# Mutating a nanobody against a Bacillaceae DUF2922 protein

The target was a DUF2922 domain-containing protein from Bacillaceae, or possibly one domain of it: MKKIELKFENEEGKLVTISLDNPVEPVDEVAVNSAMDTIIAQNAFTSSGGDLVVKKSARIVERNVMDIEI

The starting binder was a nanobody: QVQLVESGGGLVQAGGSLRLSCAASGATSSLEMMTWFRQAPGKEREFVAAVILKLNLTTYLPSVKGRFTISRDNAKNTVYLQMSSLKPEDTAVYYCGGNEYNPSRPRGGPDYWGQGTQVTVSS

This is the structural model for those sequences.
Amino acid sequence: MKKIELKFENEEGKLVTISLDNPVEPVDEVAVNSAMDTIIAQNAFTSSGGDLVVKKSARIVERNVMDIEI
Amino acid sequence: QVQLVESGGGLVQAGGSLRLSCAASGATSSLEMMTWFRQAPGKEREFVAAVILKLNLTTYLPSVKGRFTISRDNAKNTVYLQMSSLKPEDTAVYYCGGNEYNPSRPRGGPDYWGQGTQVTVSS
Repeated sequence: MKKIELKFENEEGKLVTISLDNPVEPVDEVAVNSAMDTIIAQNAFTSSGGDLVVKKSARIVERNVMDIEI
Repeated sequence: QVQLVESGGGLVQAGGSLRLSCAASGATSSLEMMTWFRQAPGKEREFVAAVILKLNLTTYLPSVKGRFTISRDNAKNTVYLQMSSLKPEDTAVYYCGGNEYNPSRPRGGPDYWGQGTQVTVSS
């Protein structure tokens, strides 16, 4: 299962990550960029270092697990 | 120019389920994100869940993750919050919020708010 990680910088300059589930690929870069701007404007994702203020990066992350029988 | 109306609240026993609806009308094609918030008596309003409409991407308050699901019906311009395994601490007025894309806007929360719907979870 893939996630998209949106990374922001808060008011203290620390990185904060918001993860969202089930991104459709290929990713619409314009839509991701506008969503990050909207997340900052909404100001609902307060961190211990203050509000989110700067967009830093976005990436798709996938975790794969295979159990090894013993 | 966008109106949001919440419905589906009520009284439910702990462990029960409710589905909240947020119906959007007006210039709904301008919306980029829809969000559920809640406010319990004597507490500040808190984020619950959001959906980014163009991407159908969702995110949740950690304490409700796995119990609540936000979804959208594109044909009806309606966003839902399916709540399950409800606890007394989920008791609150639930609000739907909506945002348009506006990169020049200062921080200030949703551009549009509904009037709220009461959810009460009895022990």

The site centred on the target helix from Ala31 to Gln42 and the following loop, which carried Asn43, Ala44 and Phe45. Beside it lay a hydrophobic patch of target Ile4, Ile18, Leu20 and Pro23. The nanobody's CDR1 and CDR3 loops met the helix, CDR2 covered the helix's start and the patch, and framework phenylalanines rested against the loop.

All structures and binding outcomes here were computed, not measured. Numbering is sequential along each chain and follows no antibody scheme. Every mutation was in the binder, and each mutant was built on and compared with the running best.

## 1. Positions 99 and 106

The first mutant changed asparagine 99 to aspartate and proline 106 to lysine, both in CDR3. Asn99 had lain against target Thr38 and hydrogen-bonded to Gln42, while Pro106 had no lasting contact. The pair ranked better and became the running best.

Asp99 kept the same contacts, Lys106 grazed target Ala41, and binder Arg105 settled against that alanine. Removing the proline may have let the loop adjust, though neither mutation was tested alone.

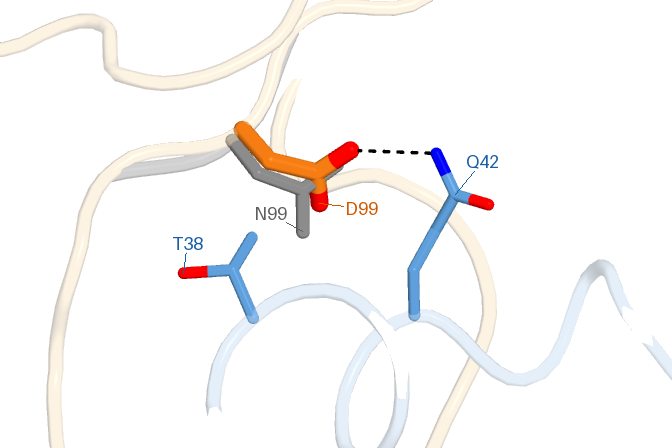
Asparagine 99 to aspartate beside target Thr38 and Gln42, with the old side chain gray, the new one orange and target residues blue. Only one of the repeated predictions is pictured each time, with dashes for its possible hydrogen bonds; the discussion ignores those that don't recur across predictions.

## 2. Positions 34 and 57

Methionine 34 to isoleucine came with leucine 57 to alanine. Met34, in CDR1, had no steady partner, whereas Leu57, in CDR2, had covered target Ile4, Leu20 and Pro23. The modelled interaction got much stronger, and both mutations were carried forward.

Ala57 gave up target Ile4 but kept Leu20 and Pro23, and binder Leu55 gained a backbone hydrogen bond with target Val24. The smaller side chain plausibly let the main chains approach, although Ile34 could have contributed indirectly.

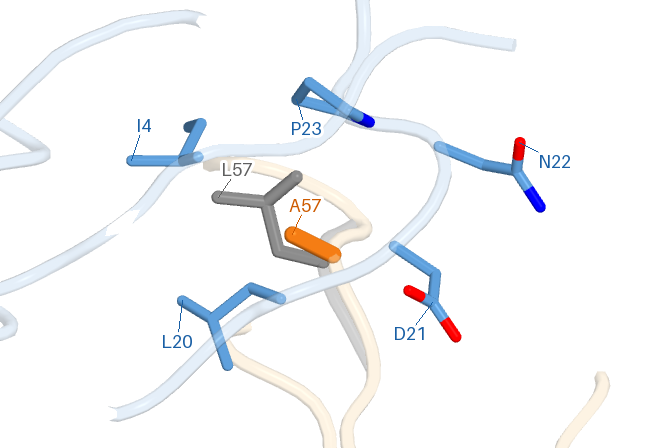
Leucine 57 to alanine, with target Ile4, Leu20 and Pro23.

## 3. Positions 105 and 107

Next came arginine 105 to leucine and arginine 107 to lysine. Both arginines had brushed target Ala41, and Arg107 also Ile40 and Asn43. The ranking hardly moved, so the running best stood.

Leu105 stayed peripheral, while Lys107 lay against target Ala41 and Gln42, making a backbone hydrogen bond with the former. Contacts lost at target Ser34 and Thr38 may have offset this.

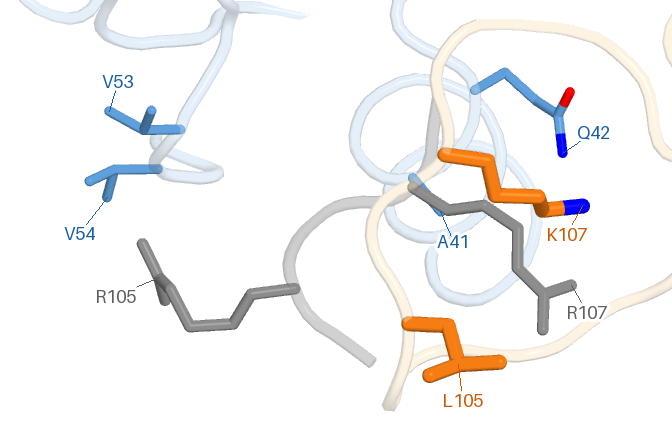
Arginine 105 to leucine and arginine 107 to lysine, near target Ala41 and Gln42.

## 4. Positions 33 and 99

This mutant took methionine 33 to glutamate and aspartate 99 to glutamate. Met33, in CDR1, had nestled among target Thr38, Gln42 and Phe45, and Asp99 had hydrogen-bonded to Gln42. The calculation strongly disfavored the pair, which was dropped.

Glu33 retained only target Thr38, and Glu99 still touched Thr38 and Gln42 but lost the hydrogen bond. Charge was probably costly in the partly nonpolar recess, and the longer acid at 99 may have overshot its partner.

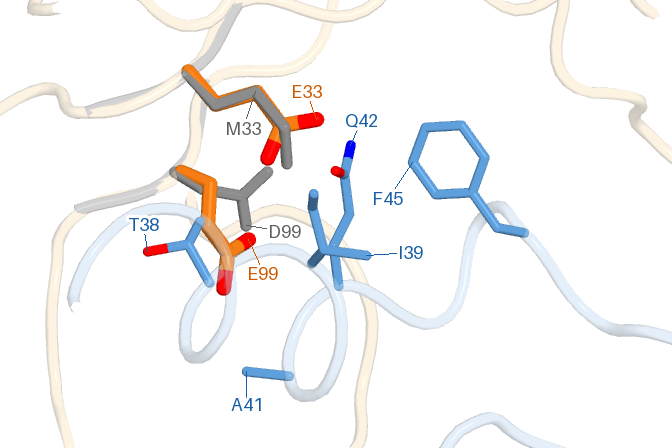
Methionine 33 to glutamate and aspartate 99 to glutamate, with target Thr38, Gln42 and Phe45.

## 5. Positions 33 and 104

Methionine 33 to arginine was paired with serine 104 to valine. Met33 had contacted target Thr38, Gln42 and Phe45, while Ser104, in CDR3, had no regular partner. The mutant ranked far worse and was discarded.

Arg33 only skimmed its surroundings, and Val104 brushed target Ala41. Target Gln42 lost its hydrogen bonds to binder Thr35, Asp99 and Gly109, perhaps disturbed by the long, charged arginine. A new salt bridge from binder Arg105 to target Asp51 did not compensate.

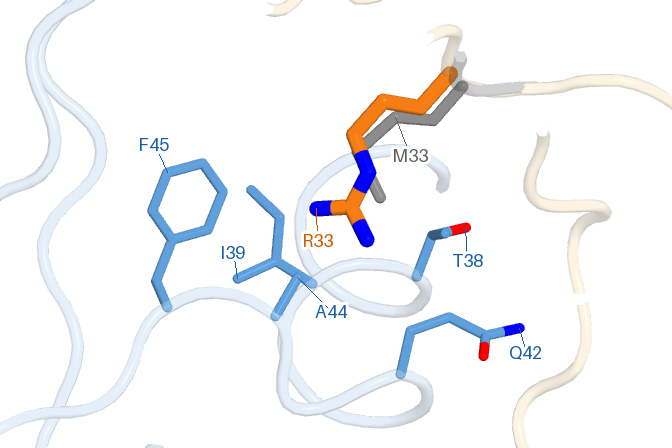
Methionine 33 to arginine, among target Ile39, Gln42, Ala44 and Phe45.

## 6. Positions 33 and 35

Within CDR1, methionine 33 to asparagine accompanied threonine 35 to tyrosine. Both old residues had met target Gln42, Met33 by packing and Thr35 through a hydrogen bond. The combination was predicted to diminish binding sharply and was not kept.

Asn33 scarcely reached target Thr38 and Ile39. Tyr35 leaned on target Ala44 and Phase45, apparently displacing binder Phe37, and neither it nor Asp99 hydrogen-bonded to target Gln42. The ring was probably too large to do threonine's job.

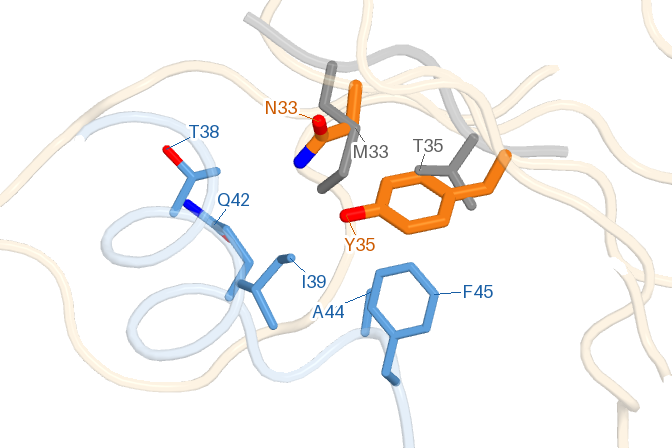
Methionine 33 to asparagine and threonine 35 to tyrosine, with target Thr38, Gln42, Ala44 and Phe45.

## 7. Positions 57 and 106

Here the mutations were alanine 57 to valine and lysine 106 to tyrosine. Ala57 had sat on target Leu20 and Pro23, and Lys106 had grazed Ala41. The modelled interaction got much weaker, leaving the running best unchanged.

Val57 regained target Ile4, Tyr106 found no steady contact, and binder Lys65 lost its salt bridge to target Asp21. A branched side chain may have held CDR2 off the target strand, but the loss of Lys106 could also have mattered.

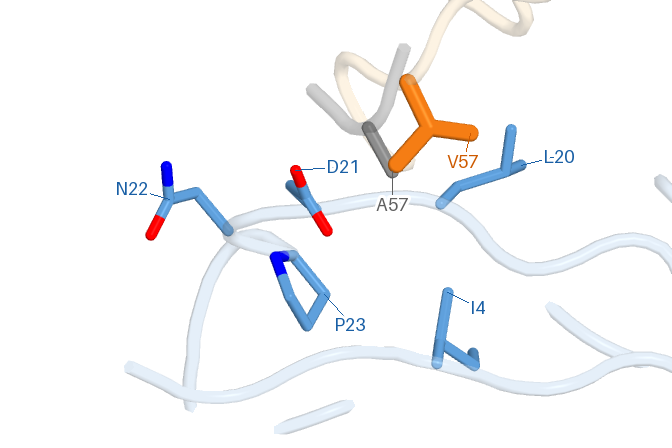
Alanine 57 to valine, with target Ile4, Leu20, Asp21 and Pro23.

## 8. Positions 99 and 109

Aspartate 99 to leucine was combined with glycine 109 to proline. Each old residue had hydrogen-bonded to target Gln42, Gly109 through its backbone. This mutant ranked worse and was set aside.

Leu99 still lay against target Thr38 and Gln42, and Pro109 brushed Asn43. Leucine has no polar side-chain group and proline no amide hydrogen, so their bonds to target Gln42 disappeared. That likely outweighed a new backbone bond between binder Gly108 and target Asn43.

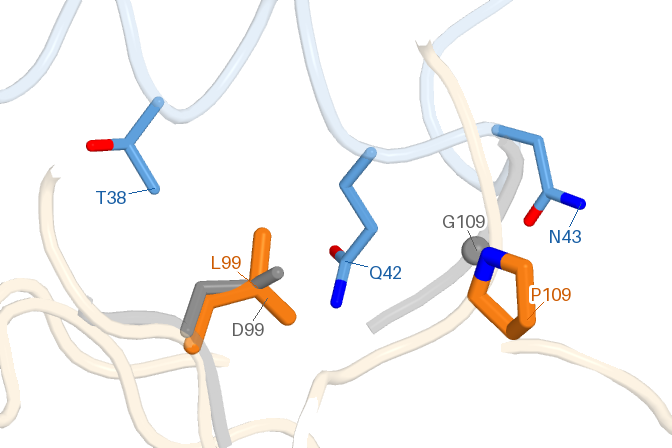
Aspartate 99 to leucine and glycine 109 to proline, beside target Thr38, Gln42 and Asn43.

## 9. Positions 107 and 109

This mutant carried arginine 107 to lysine and glycine 109 to glutamine. Arg107 had skimmed target Ile40, Ala41 and Asn43, and Gly109 had bonded to the Gln42 backbone. Predicted binding was about the same, and neither was adopted.

Both new residues made only glancing contacts around target Gln42, while binder Thr59 picked up target Ile18 and binder Pro103 reached target Asp37. The backbone bond at 109 therefore seemed replaceable.

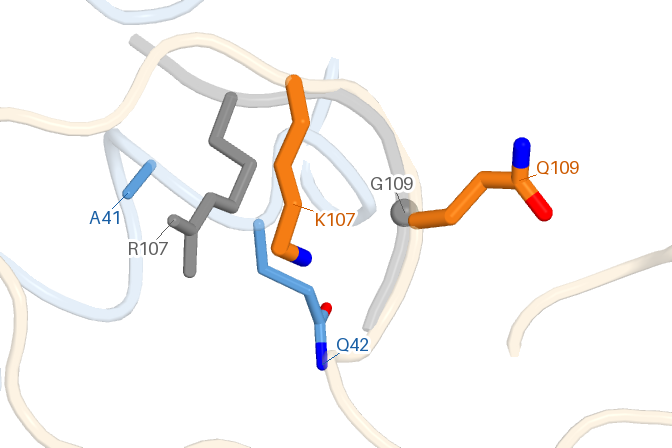
Arginine 107 to lysine and glycine 109 to glutamine, near target Ala41 and Gln42.

## 10. Positions 107 and 110

Arginine 107 to threonine went in with proline 110 to tyrosine. The old contacts had been light, Arg107 around target Ala41 and Pro110 at Gln42. The pair was expected to hurt and went no further.

Thr107 grazed target Ala41, and Tyr110 grazed Gln42 and Ala44. Binder Thr35 lost its hydrogen bond to target Gln42, and binder Met33 and Phe37 lost some packing, suggesting that the tyrosine crowded the centre of the interface.

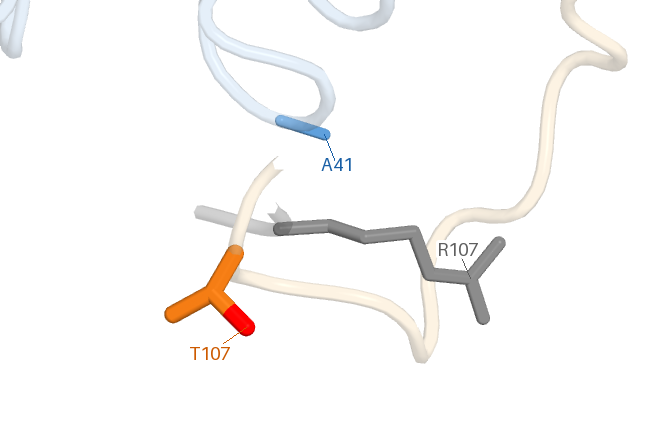
Arginine 107 to threonine, beside target Ala41.

## 11. Positions 33 and 107

Methionine 33 to tryptophan was tried with arginine 107 to valine. Met33 had fitted against target Thr38, Gln42 and Phe45, while Arg107 had loosely met the helix's end. The mutant was heavily disfavored by the calculation, and the running best stayed.

Trp33 reached target Leu20, Ala35, Thr38, Ile39 and Phe45 and hydrogen-bonded to the Ala35 backbone; Val107 remained marginal. Yet binder Thr35 lost its bond to target Gln42, and binder Phe37 left target Ala44. The indole seems to have won its contacts at its neighbours' expense.

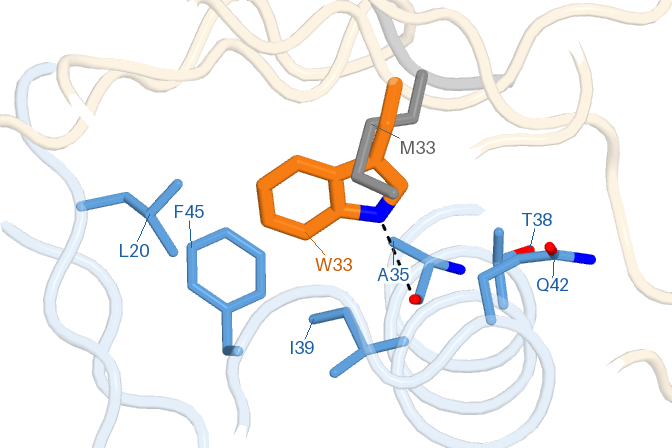
Methionine 33 to tryptophan, among target Leu20, Ala35, Thr38, Ile39 and Phe45.

## 12. Positions 105 and 106

Arginine 105 to tryptophan and lysine 106 to aspartate replaced residues that had lightly touched target Ala41. Together they were predicted to diminish binding and were left behind.

Trp105 found no stable partner, Asp106 still grazed target Ala41, and binder Glu32 lost its packing against target Ser34. These contacts explained little, though a less positive loop might have suited nearby target Asp51 poorly.

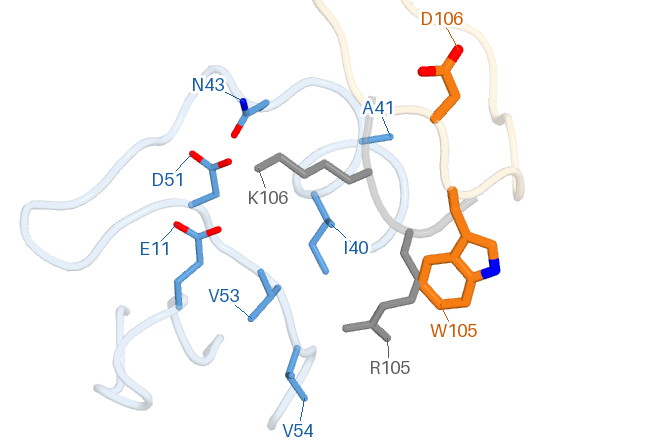
Arginine 105 to tryptophan and lysine 106 to aspartate, with target Glu11, Ala41 and Asp51.

## 13. Positions 32 and 52

Glutamate 32 to valine, in CDR1, was joined by isoleucine 52 to valine, in CDR2. Glu32 had hydrogen-bonded to target Ser34 and the Ala35 backbone, and Ile52 had rested on Ala35. The pair was predicted to boost binding and became the running best.

Binder Val32 only brushed the helix, while Val52 touched target Leu20 as well as Ala35. Around target Gln42, binder Thr35 and Phe37 gained packing as Met33 and Asp99 lost it, and Gly109 lost its backbone bond. Binder Thr59 also regained target Ile18. The smaller side chains may have let the surfaces reseat, but their separate effects were unresolved.

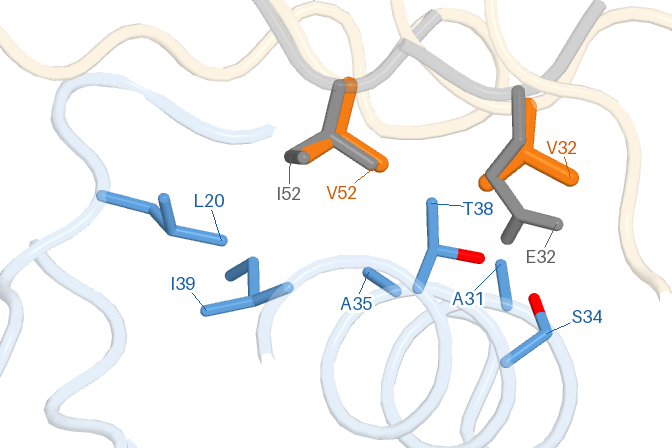
Glutamate 32 to valine and isoleucine 52 to valine, with target Leu20, Ser34, Ala35 and Thr38.

## 14. Positions 100 and 105

The next mutations were glutamate 100 to aspartate and arginine 105 to threonine. Glu100 had grazed target Thr38, and Arg105 by now hydrogen-bonded to the Ala41 backbone. The calculation was essentially indifferent, so the running best was retained.

Asp100 and Thr105 touched those same partners lightly. Binder Arg107 lost the salt bridge it had acquired with target Asp51, while binder Gly109 recovered its bond to target Gln42, perhaps an even trade.

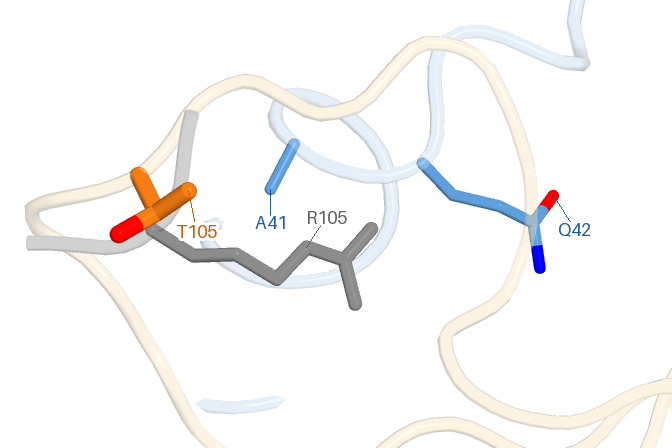
Arginine 105 to threonine, near target Ala41 and Gln42.

## 15. Positions 32 and 108

Valine 32 to tyrosine came with glycine 108 to valine. Binder Val32 had skimmed target Ser34, Ala35 and Thr38, and Gly108 had shared a backbone hydrogen bond with Ala41. The modelled interaction got weaker, and the mutant was dropped.

Tyr32 lay along target Ser34 and Ala35 and bonded to the Ala31 backbone, while binder Lys54 gained a salt bridge to target Asp28. Val108, however, lost the glycine's bond. Its branching may have strained the loop, though the tyrosine's bulk could equally have been responsible.

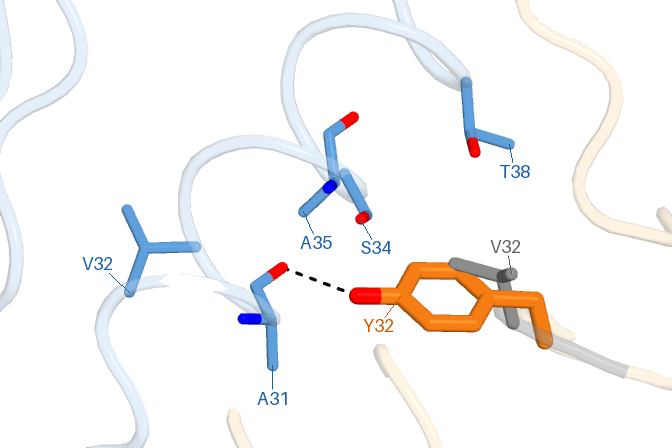
Valine 32 to tyrosine, with target Ala31, Ser34 and Ala35.

## 16. Positions 57 and 107

This mutant combined alanine 57 to threonine with arginine 107 to histidine. Ala57 had contacted target Leu20 and Pro23, while Arg107 had hydrogen-bonded to target Asn43 and paired with Asp51. It ranked worse and was not carried forward.

Thr57 kept the packing and added a hydrogen bond to the target Asp21 backbone; His107 simply rested on target Asn43. As with valine, branching at 57 may have been unwelcome, although the arginine's polar contacts vanished too.

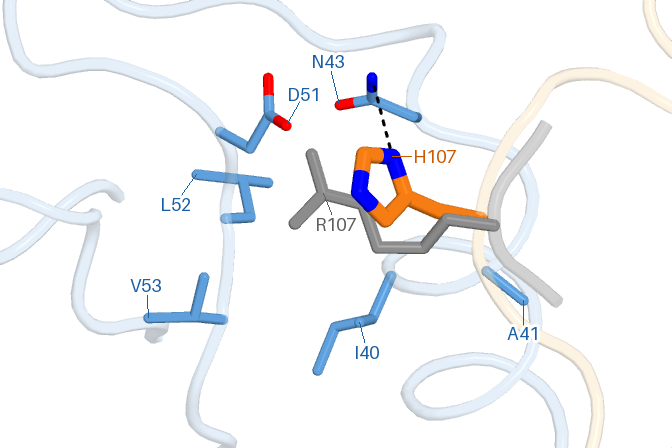
Arginine 107 to histidine, beside target Asn43 and Asp51.

## 17. Positions 107 and 108

Arginine 107 to tyrosine was paired with glycine 108 to glutamine. Arg107 had engaged target Asn43 and Asp51, and Gly108 the target Ala41 backbone. The mutant ranked about level with the running best and did not replace it.

Tyr107 brushed target Ala41 and Gln42, and Gln108 lay against target Asn43. Neither the salt bridge nor the glycine's backbone bond appeared essential.

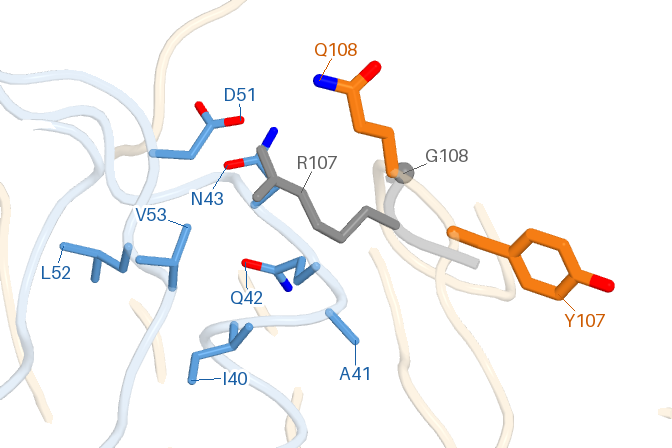
Arginine 107 to tyrosine and glycine 108 to glutamine, with target Ala41, Gln42, Asn43 and Asp51.

## The final design and what the target wants

The overall best was mutant 13, which ranked far better than the start and had a confidently predicted interface. It carried Val32, Ile34, Val52, Ala57, Asp99 and Lys106, accumulated from mutants 1, 2 and 13.

Its sequence was: QVQLVESGGGLVQAGGSLRLSCAASGATSSLVMITWFRQAPGKEREFVAAVVLKLNATTYLPSVKGRFTISRDNAKNTVYLQMSSLKPEDTAVYYCGGDEYNPSRKRGGPDYWGQGTQVTVSS

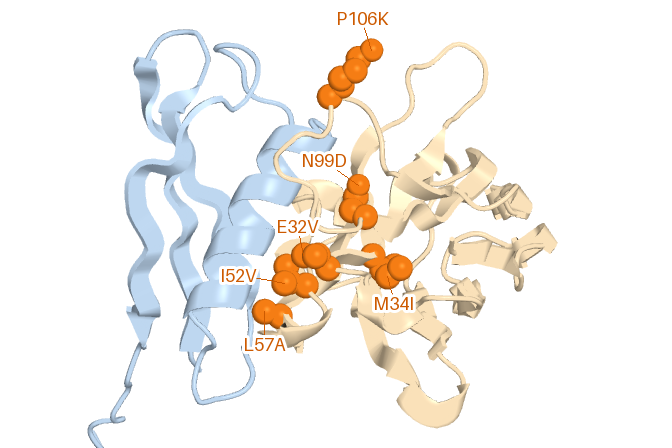
The final complex, with the target pale blue, the binder pale orange and side chains that differ from the start as orange spheres.

The predictions favored short polar side chains, binder Thr35 and Asp99, hydrogen-bonded to target Gln42. Every mutant that lost either bond ranked worse. Beside them they favored the flexible, nonpolar Met33, which finished against target Ile39. Mutants with glutamate, arginine, asparagine or tryptophan there all ranked far worse, though each carried a second mutation.

Over target Leu20 and Pro23, the calculation preferred designs with compact nonpolar residues, binder Val52 and Ala57, with CDR2 hydrogen-bonding to the target backbone at Ser19, Asp21 and Val24. Binder Phe37 and Phe47 covered the target's Ala44 region, binder Tyr101 bonded to target Asp37, and binder Lys65 paired with target Asp21, but these were never varied.

Binder positions 105 and 107 to 109 accepted several substitutions without predicted gain, whereas mutants that replaced Lys106 or introduced Val108, Pro109 or Tyr110 were disfavored. Above all, the predictions argued against adding bulk at 33, 35 or 57, or trading the Thr35 and Asp99 hydrogen bonds for extra packing.